# Fitting a nanobody to a DUF2188 protein

A site that mixes oily side chains with charged ones poses a chemical problem: a binder must cover the nonpolar surface while leaving the charges access to water or to a partner. The target here, a DUF2188 domain-containing protein, presented such a site to a 126-residue nanobody.

Target sequence: MLIRLQCEQRQWRVLHPDRPEPIEFRDGARAYDFAEALARLHFVDTGQRAAVRVEASGAYVEAVSYG

Starting nanobody: EVQLVESGGGLVQPGGSLRLSCAASGRSISEYDMAWFRQAPGQEREFVAGIYREFGVTLYADSVRGRFTNSRDNSKNTLYLQMNSLRAEDTAVYYCAAINRDIITDVSEAEDYDYWGQGTLVTVSS

Folding the sequences together gives this model.
Amino acid sequence: MLIRLQCEQRQWRVLHPDRPEPIEFRDGARAYDFAEALARLHFVDTGQRAAVRVEASGAYVEAVSYG
Amino acid sequence: EVQLVESGGGLVQPGGSLRLSCAASGRSISEYDMAWFRQAPGQEREFVAGIYREFGVTLYADSVRGRFTNSRDNSKNTLYLQMNSLRAEDTAVYYCAAINRDIITDVSEAEDYDYWGQGTLVTVSS
């Protein structure tokens, strides 16, 4: 499972692969905590690998992974 | 239509613990995203902890992470805030809040909440 975290003009968006609508945050720390929790709980619940990707300016980094 | 009543506040020494309860009536808490906010005199209302009705995700303010645990018991229709390692800066009136929206929103945004309890006072002092 890959949770995508994007920042555009100080608005943070968390994209969950099973949901069409992004979850929006004004605070990057809260957006990250939400994304991290989704990935962690997926690994705990299913045993399958999960990760958070931070995406900005056409680039990305994998911020955290479980599994 | 949901009604929220907080309890469990009181006077406690630094390093102590309290458990706050938010008892709901009228509707099941499973239908709501819920959060705790707090307000000290002369300060704006501050997010403490929030729990989404989906995913089982709980978010915390940085100032309380690792010390506070937010949880809910659907069988008792109650949201709990376990507060450990209390500090003087945790002194505030603590409010329980709930919202039911069709889309997932940021639980830390106080202005989005439709339902509020009356608050319970927590004082951390020697």
């Amino acid at each position: 499972m890959l949770i995508r975290l994007q920042c555009e003009q100080r608005q943070w968006r968390v994209l969950h692969p099973d949901r069409p609508e992004p979850i929006e945050f004004r605070d990057g720390a809260r957006a990250y905590d939400f994304a991290e929790a989704l990935a962690r709980l997926h690994f705990v619940d299913t045993g399958q690998r999960a990760a958070v990707r931070v995406e900005a300016s056409g680039a990305y980094v994998e911020a955290v992974s479980y599994g | 239509e949901v009604q929220l009543v907080e309890s469990g506040g009181g006077l406690v020494q630094p390093g102590g613990s309290l458990r706050l309860s938010c008892a709901a009536s009228g509707r099941s808490i499973s239908e709501y995203d819920m959060a705790w906010f707090r307000q000290a005199p002369g300060q704006e209302r501050e997010f403490v902890a929030g729990i989404y009705r989906e995913f089982g995700v709980t978010l915390y303010a940085d100032s309380v992470r690792g010390r506070f645990t937010n949880s809910r018991d659907n069988s008792k229709n109650t949201l709990y805030l376990q507060m450990n390692s209390l500090r003087a800066e945790d002194t505030a009136v603590y409010y329980c809040a709930a919202i039911n929206r069709d889309i997932i929103t940021d639980v830390s945004e106080a202005e989005d909440y439709d339902y509020w309890g009356q608050g319970t006072l927590v004082t951390v002092s020697s």

All structures and binding effects were computed from models of the complex, and none was measured. Numbering runs sequentially along each chain rather than following an antibody scheme.

The target offered Arg30, Phe34 and Leu38 on a helix, Ile23, Glu24 and Phe25 on a strand, and His16, Arg19 and Arg26 in loops. The nanobody approached with its CDR2 and CDR3 loops and some framework residues. Each mutant was compared with the parent sequence, meaning the best design up to that point.

## 1. E54Y

Glu54, in the binder's CDR2, formed a salt bridge with target Arg19. With tyrosine there, the modelled interaction got stronger, and the mutant became the parent sequence.

Tyr54 lay against target Arg19 and Ile23, and the pose shifted. Binder Phe55 reached target Ile23, and binder Ile103 reached Glu24 and Phe25, while binder Phe47, Val57 and Leu59 each lost a helix contact. A ring can cover both an arginine and an aliphatic neighbor, which probably outweighed an exposed ion pair.

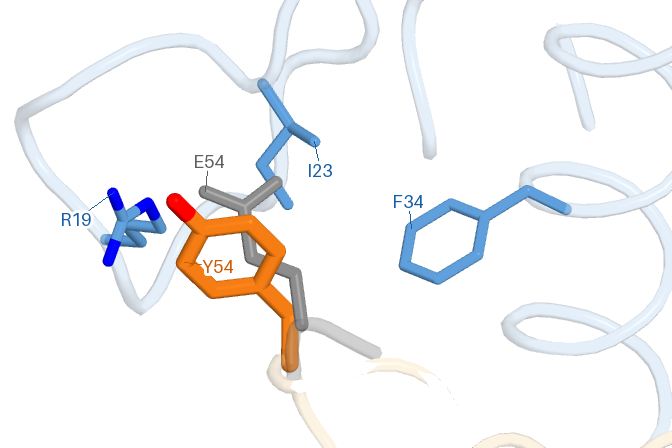
E54Y near target Arg19, Ile23 and Phe34, with the old binder laid onto the new pose (old side chain gray, new one orange, target residues blue). The close-ups each come from a single predicted structure, whose polar contacts are dashed; only those that persist from model to model count as bonds in the text.

## 2. Y54V

Binder Tyr54, resting on target Arg19 and Ile23, was changed to valine. The mutant was expected to be a weaker binder and was set aside. It had no reliable pose, so its contacts could not be read. Valine is nonpolar but probably too short to span both residues.

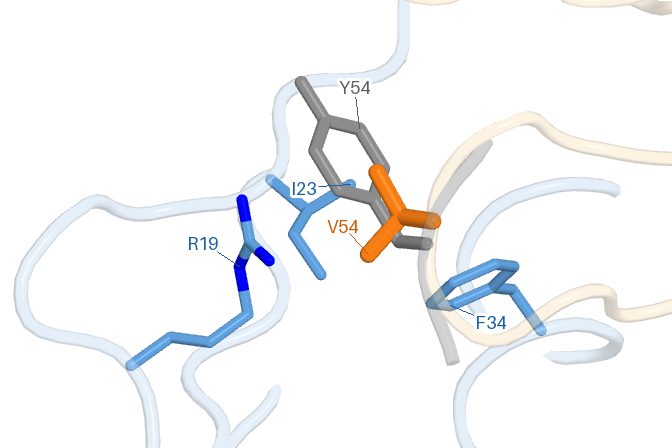
Y54V beside target Arg19, Ile23 and Phe34.

## 3. Y52N and Y54M

Two CDR2 tyrosines were replaced together: Tyr52, which touched target Phe25 and Phe34, and Tyr54, which touched Arg19 and Ile23. The modelled interaction got much weaker, and no dependable pose emerged. Losing two rings plausibly removed much of the packing, though neither mutation could be blamed individually.

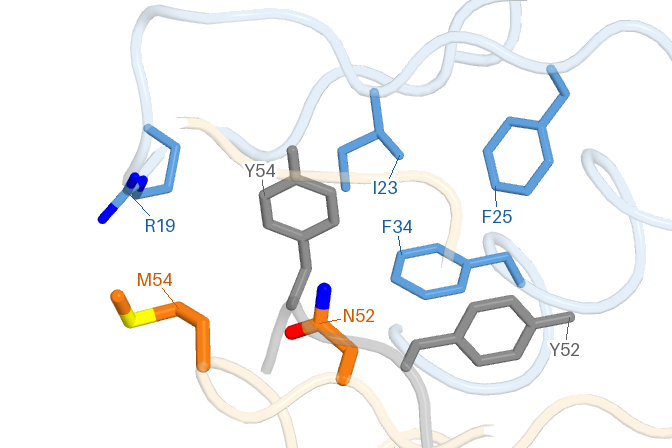
Y52N and Y54M among target Arg19, Ile23, Phe25 and Phe34.

## 4. V57D

Val57 of CDR2, which sat against Phe34 and Leu38 on the target helix, became aspartate. A far weaker binder was predicted, with its placement uncertain. Burying a carboxylate against these nonpolar side chains would likely strip away its water without supplying a partner.

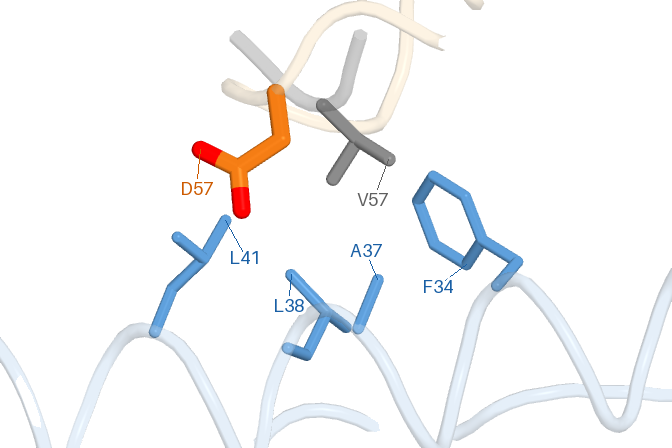
V57D laid onto the earlier pose, near target Phe34, Ala37, Leu38 and Leu41.

## 5. Y54I and I103D

This mutant altered both loops. Binder Tyr54 had covered target Arg19 and Ile23, while Ile103 in CDR3 had lain along Glu24, Phe25 and Arg26. The modelled interaction weakened, and the pose was unresolved. Losing the ring, as in Y54V, could account for this, so the aspartate's share remained unknown.

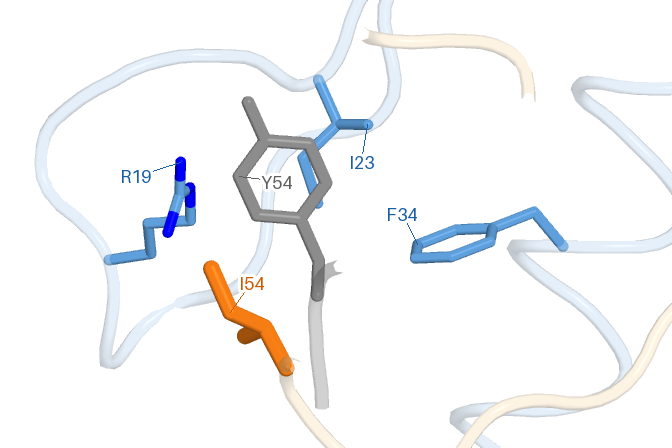
Y54I with target Arg19, Ile23 and Phe34.

## 6. I103T

Binder Ile103, in contact with target Glu24, Phe25 and Arg26, was changed alone to threonine. Predicted binding was weaker, without a trustworthy pose. Threonine keeps the branched shape but is shorter, so lost reach was one possible cause.

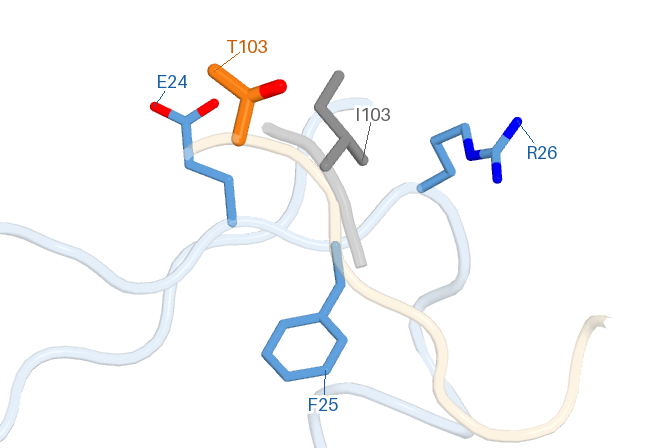
I103T beside target Glu24, Phe25 and Arg26.

## 7. Y52L

Leucine replaced binder Tyr52, whose ring met target Phe25 and Phe34. The mutant was expected to be a much weaker binder and could not be placed with confidence. Since leucine is also hydrophobic, the loss suggested that tyrosine's flat shape, its length or its hydroxyl mattered here.

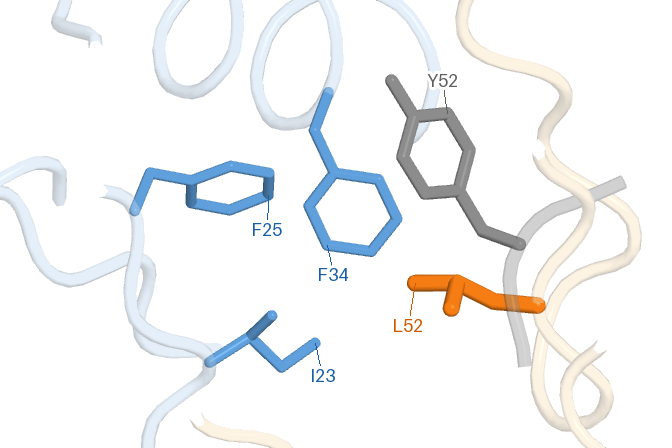
Y52L near target Ile23, Phe25 and Phe34.

## 8. T105G

Thr105 in CDR3, which only grazed target Arg26, became glycine. The modelled interaction strengthened, and this mutant took over as the parent sequence.

Gly105 lightly brushed target Arg26 and Arg30. Binder Asp112 gained a salt bridge with Arg26, while binder Asp106 lost one with Arg30. Glycine allows backbone angles that other residues resist, so the benefit may have come from letting the loop settle differently.

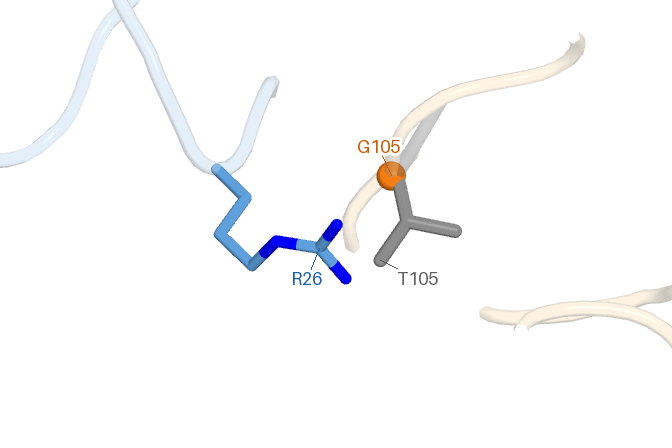
T105G next to target Arg26.

## 9. I103W

Tryptophan took the place of binder Ile103, which lined target Glu24, Phe25 and Arg26. The predicted interaction became far weaker, and no convincing pose remained. The large indole may not have fitted where CDR3 ran close to the target strand.

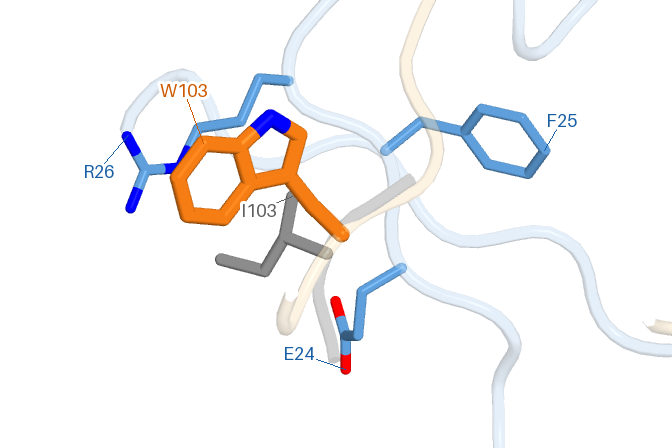
I103W with target Glu24, Phe25 and Arg26.

## 10. Y52W and Y54N

Binder Tyr52, on target Phe25 and Phe34, was enlarged, while Tyr54, now on Arg19, Ile23 and Phe34, was made smaller and more polar. A much weaker binder was expected, and its pose was undetermined. Crowding at 52 or lost coverage at 54 could each have contributed.

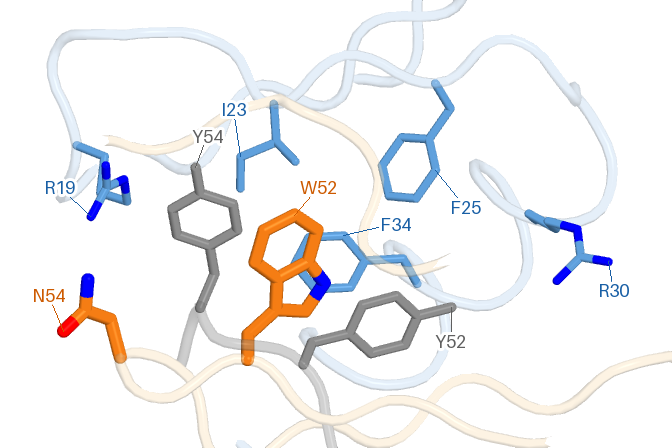
Y52W and Y54N amid target Arg19, Ile23, Phe25, Arg30 and Phe34.

## 11. Y54F and I104P

Binder Tyr54 touched target Arg19, Ile23 and Phe34. Binder Ile104 leaned on target Phe25 and made backbone-to-backbone hydrogen bonds with Glu24 and Arg26. Changing them to phenylalanine and proline weakened the modelled interaction.

The pose moved, leaving Phe54 on Arg19 alone and Pro104 on Arg19 and Ile23. Binder Tyr52 and Ile103 lost strand contacts, while Phe47, Phe55 and Leu59 gained helix contacts. Proline has no amide hydrogen to donate, which plausibly broke the backbone pairing, although the missing tyrosine hydroxyl was not tested separately.

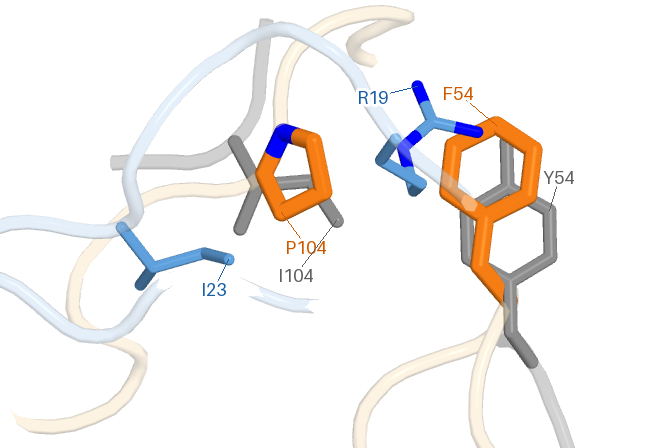
Y54F and I104P near target Arg19 and Ile23, with the old binder laid onto the new pose.

## 12. G56P and G105L

Two binder glycines were replaced: Gly56 in CDR2, with no consistent target contact, and Gly105, which skimmed target Arg26 and Arg30. Predicted binding fell sharply, with no reliable pose. Such sparse contacts did not explain the loss, but either mutation might have distorted its loop.

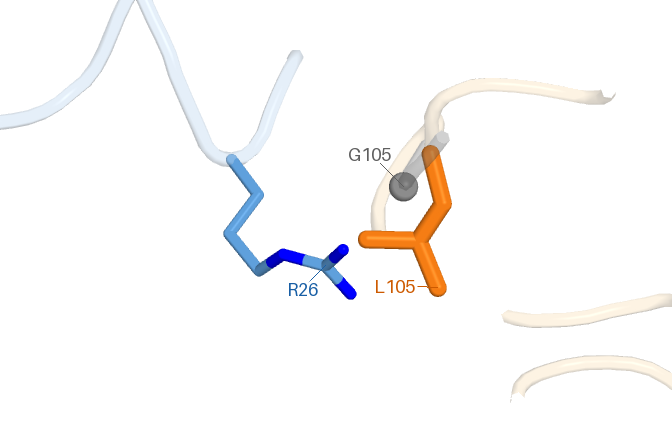
G105L laid onto the earlier pose beside target Arg26.

## 13. F55N and I103N

Asparagine replaced both binder Phe55, nestled among target His16, Arg19, Ile23 and Leu38, and binder Ile103, alongside Glu24, Phe25 and Arg26. The modelled interaction got much weaker, and the pose was uncertain. A small amide seemed unlikely to fill the space left by Phe55, though the two effects could not be separated.

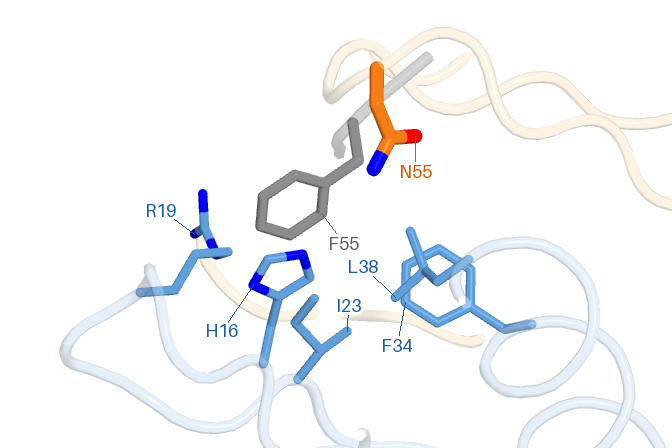
F55N among target His16, Arg19, Ile23, Phe34 and Leu38.

## 14. I104N

Binder Ile104, which paired its backbone with target Glu24 and Arg26 and rested on Phe25, became asparagine. This mutant was expected to be a far weaker binder and lacked a credible pose. Asparagine can still make backbone hydrogen bonds, so isoleucine's nonpolar packing, or its preference for an extended backbone, probably helped hold the pairing.

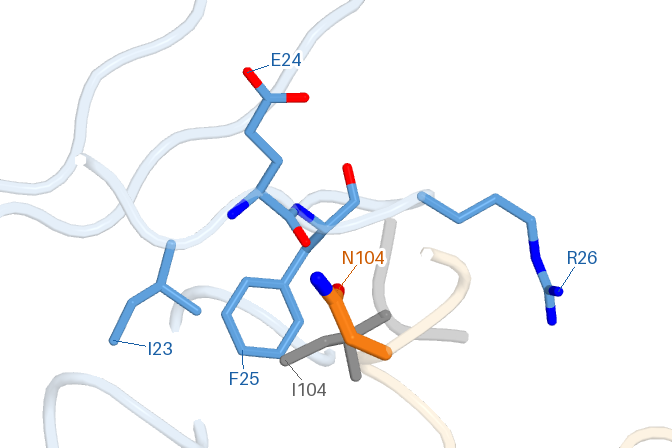
I104N laid onto the earlier pose along target Ile23, Glu24, Phe25 and Arg26.

## 15. I103E

Glutamate was substituted for binder Ile103, which lay against target Glu24, Phe25 and Arg26. The modelled interaction was essentially unchanged, and the parent sequence was retained.

Glu103 sat near the like charge of target Glu24. Binder Ile104 gained contact with Ile23, while Tyr52 lost Phe25 and Tyr54 lost Phe34. These contacts did not explain the tolerance, but position 103 evidently did not require a hydrophobic residue.

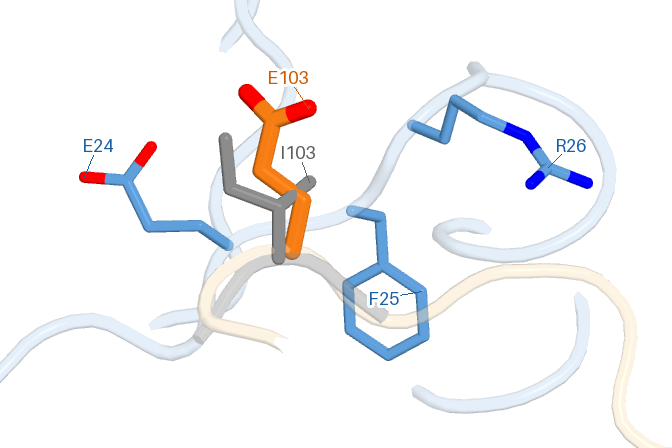
I103E beside target Glu24, Phe25 and Arg26.

## 16. D106S

Asp106 of CDR3, which pressed against target Arg30, was changed to serine. A weaker binder was predicted. Ser106 still touched Arg30, suggesting that the negative charge had been useful even though the parent sequence showed no salt bridge there.

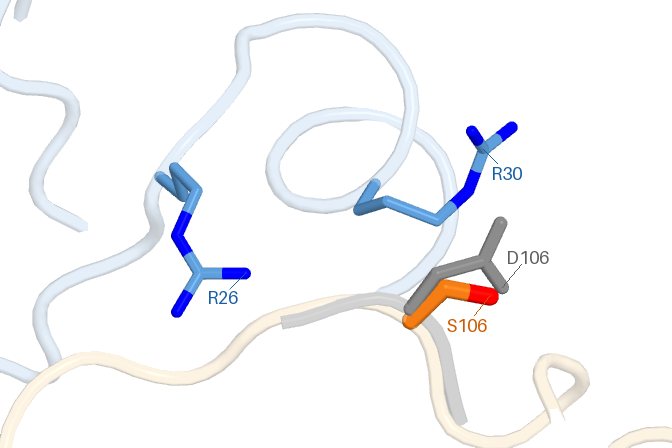
D106S near target Arg26 and Arg30.

## 17. F55L and G105P

Binder Phe55, surrounded by target His16, Arg19, Ile23 and Leu38, became leucine, and Gly105, at the fringe of Arg26 and Arg30, became proline. The modelled interaction weakened greatly, leaving no clear pose. A smaller side chain in CDR2 and a stiffer backbone in CDR3 were both plausible causes.

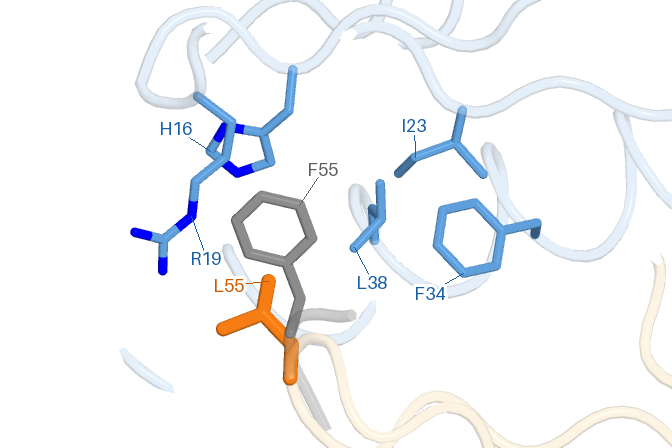
F55L with target His16, Arg19, Ile23, Phe34 and Leu38.

## 18. D106G

Binder Asp106, lying against target Arg30, was reduced to glycine. Binding was expected to be weaker. Gly106 made only glancing contact with Arg30. Serine and glycine both removed the carboxylate, which supported the inference that charge attraction mattered here.

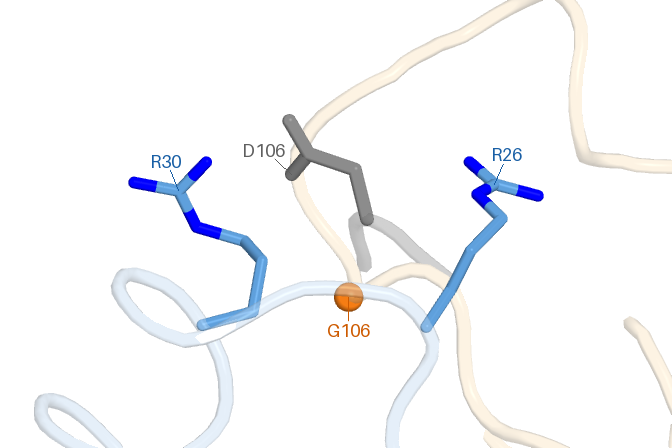
D106G near target Arg26 and Arg30.

## 19. D102E and D112E

Two CDR3 aspartates were each lengthened by a methylene group. Asp102 had scarcely touched target Glu24, and Asp112 had formed a salt bridge with target Arg26. The modelled interaction got stronger, and both mutations were kept.

Glu112 preserved the bridge to Arg26, and binder Asp106 regained its bridge to Arg30, although Glu102 lay near the like charge of Glu24. Longer reach may have eased the loop's ion pairing, but neither mutation could be credited alone.

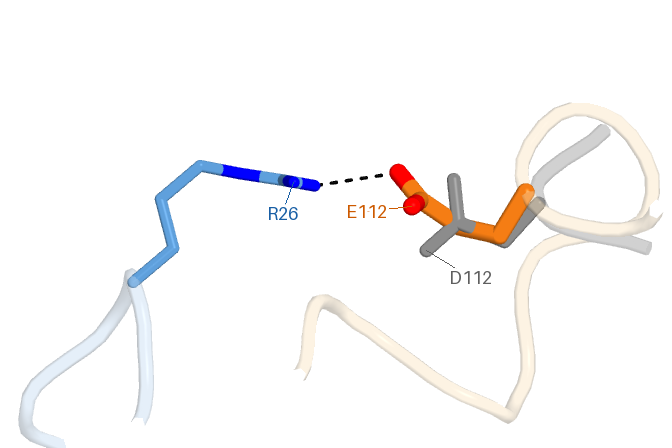
D112E beside target Arg26.

## The resulting design

The best design carried E54Y, D102E, T105G and D112E. It was expected to be a much stronger binder than the starting nanobody, though its interface was predicted with only moderate confidence.

Final sequence: EVQLVESGGGLVQPGGSLRLSCAASGRSISEYDMAWFRQAPGQEREFVAGIYRYFGVTLYADSVRGRFTNSRDNSKNTLYLQMNSLRAEDTAVYYCAAINREIIGDVSEAEEYDYWGQGTLVTVSS

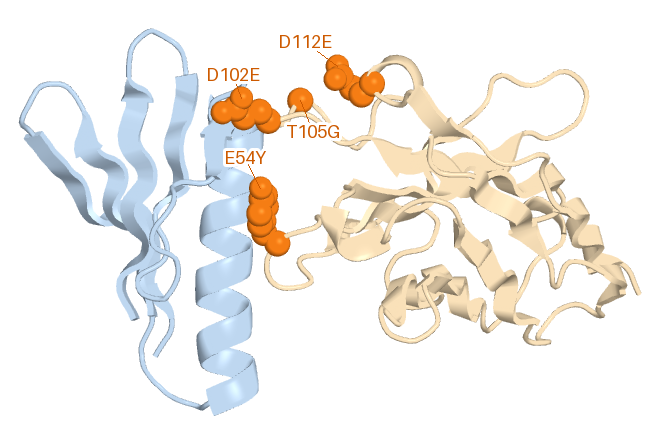
The final complex, with the target pale blue, the binder pale orange and side chains that differ from the start as orange spheres.

## What the target wants from a binder

In CDR2, the predictions favored a cluster of rings: Tyr52 against target Phe25 and Phe34, Tyr54 across Arg19, Ile23 and Phe34, and Phe55 among His16, Arg19, Ile23 and Leu38. The case for Phe55 rested on its contacts and on double mutants. Beside these, nonpolar Val57 suited the target helix.

In CDR3, they favored Ile104, with its backbone paired to target Glu24 and Arg26, and glycine at 105. Acidic residues at 106 and 112 met target Arg30 and Arg26. Position 103 accepted isoleucine or glutamate, but not the shorter threonine or bulky tryptophan.

The predictions argued against trading the tyrosines for aliphatic residues, placing a carboxylate at 57, putting a small polar residue at 104 or removing the charge at 106. Proline in either loop was also suspect, although it appeared only alongside other mutations.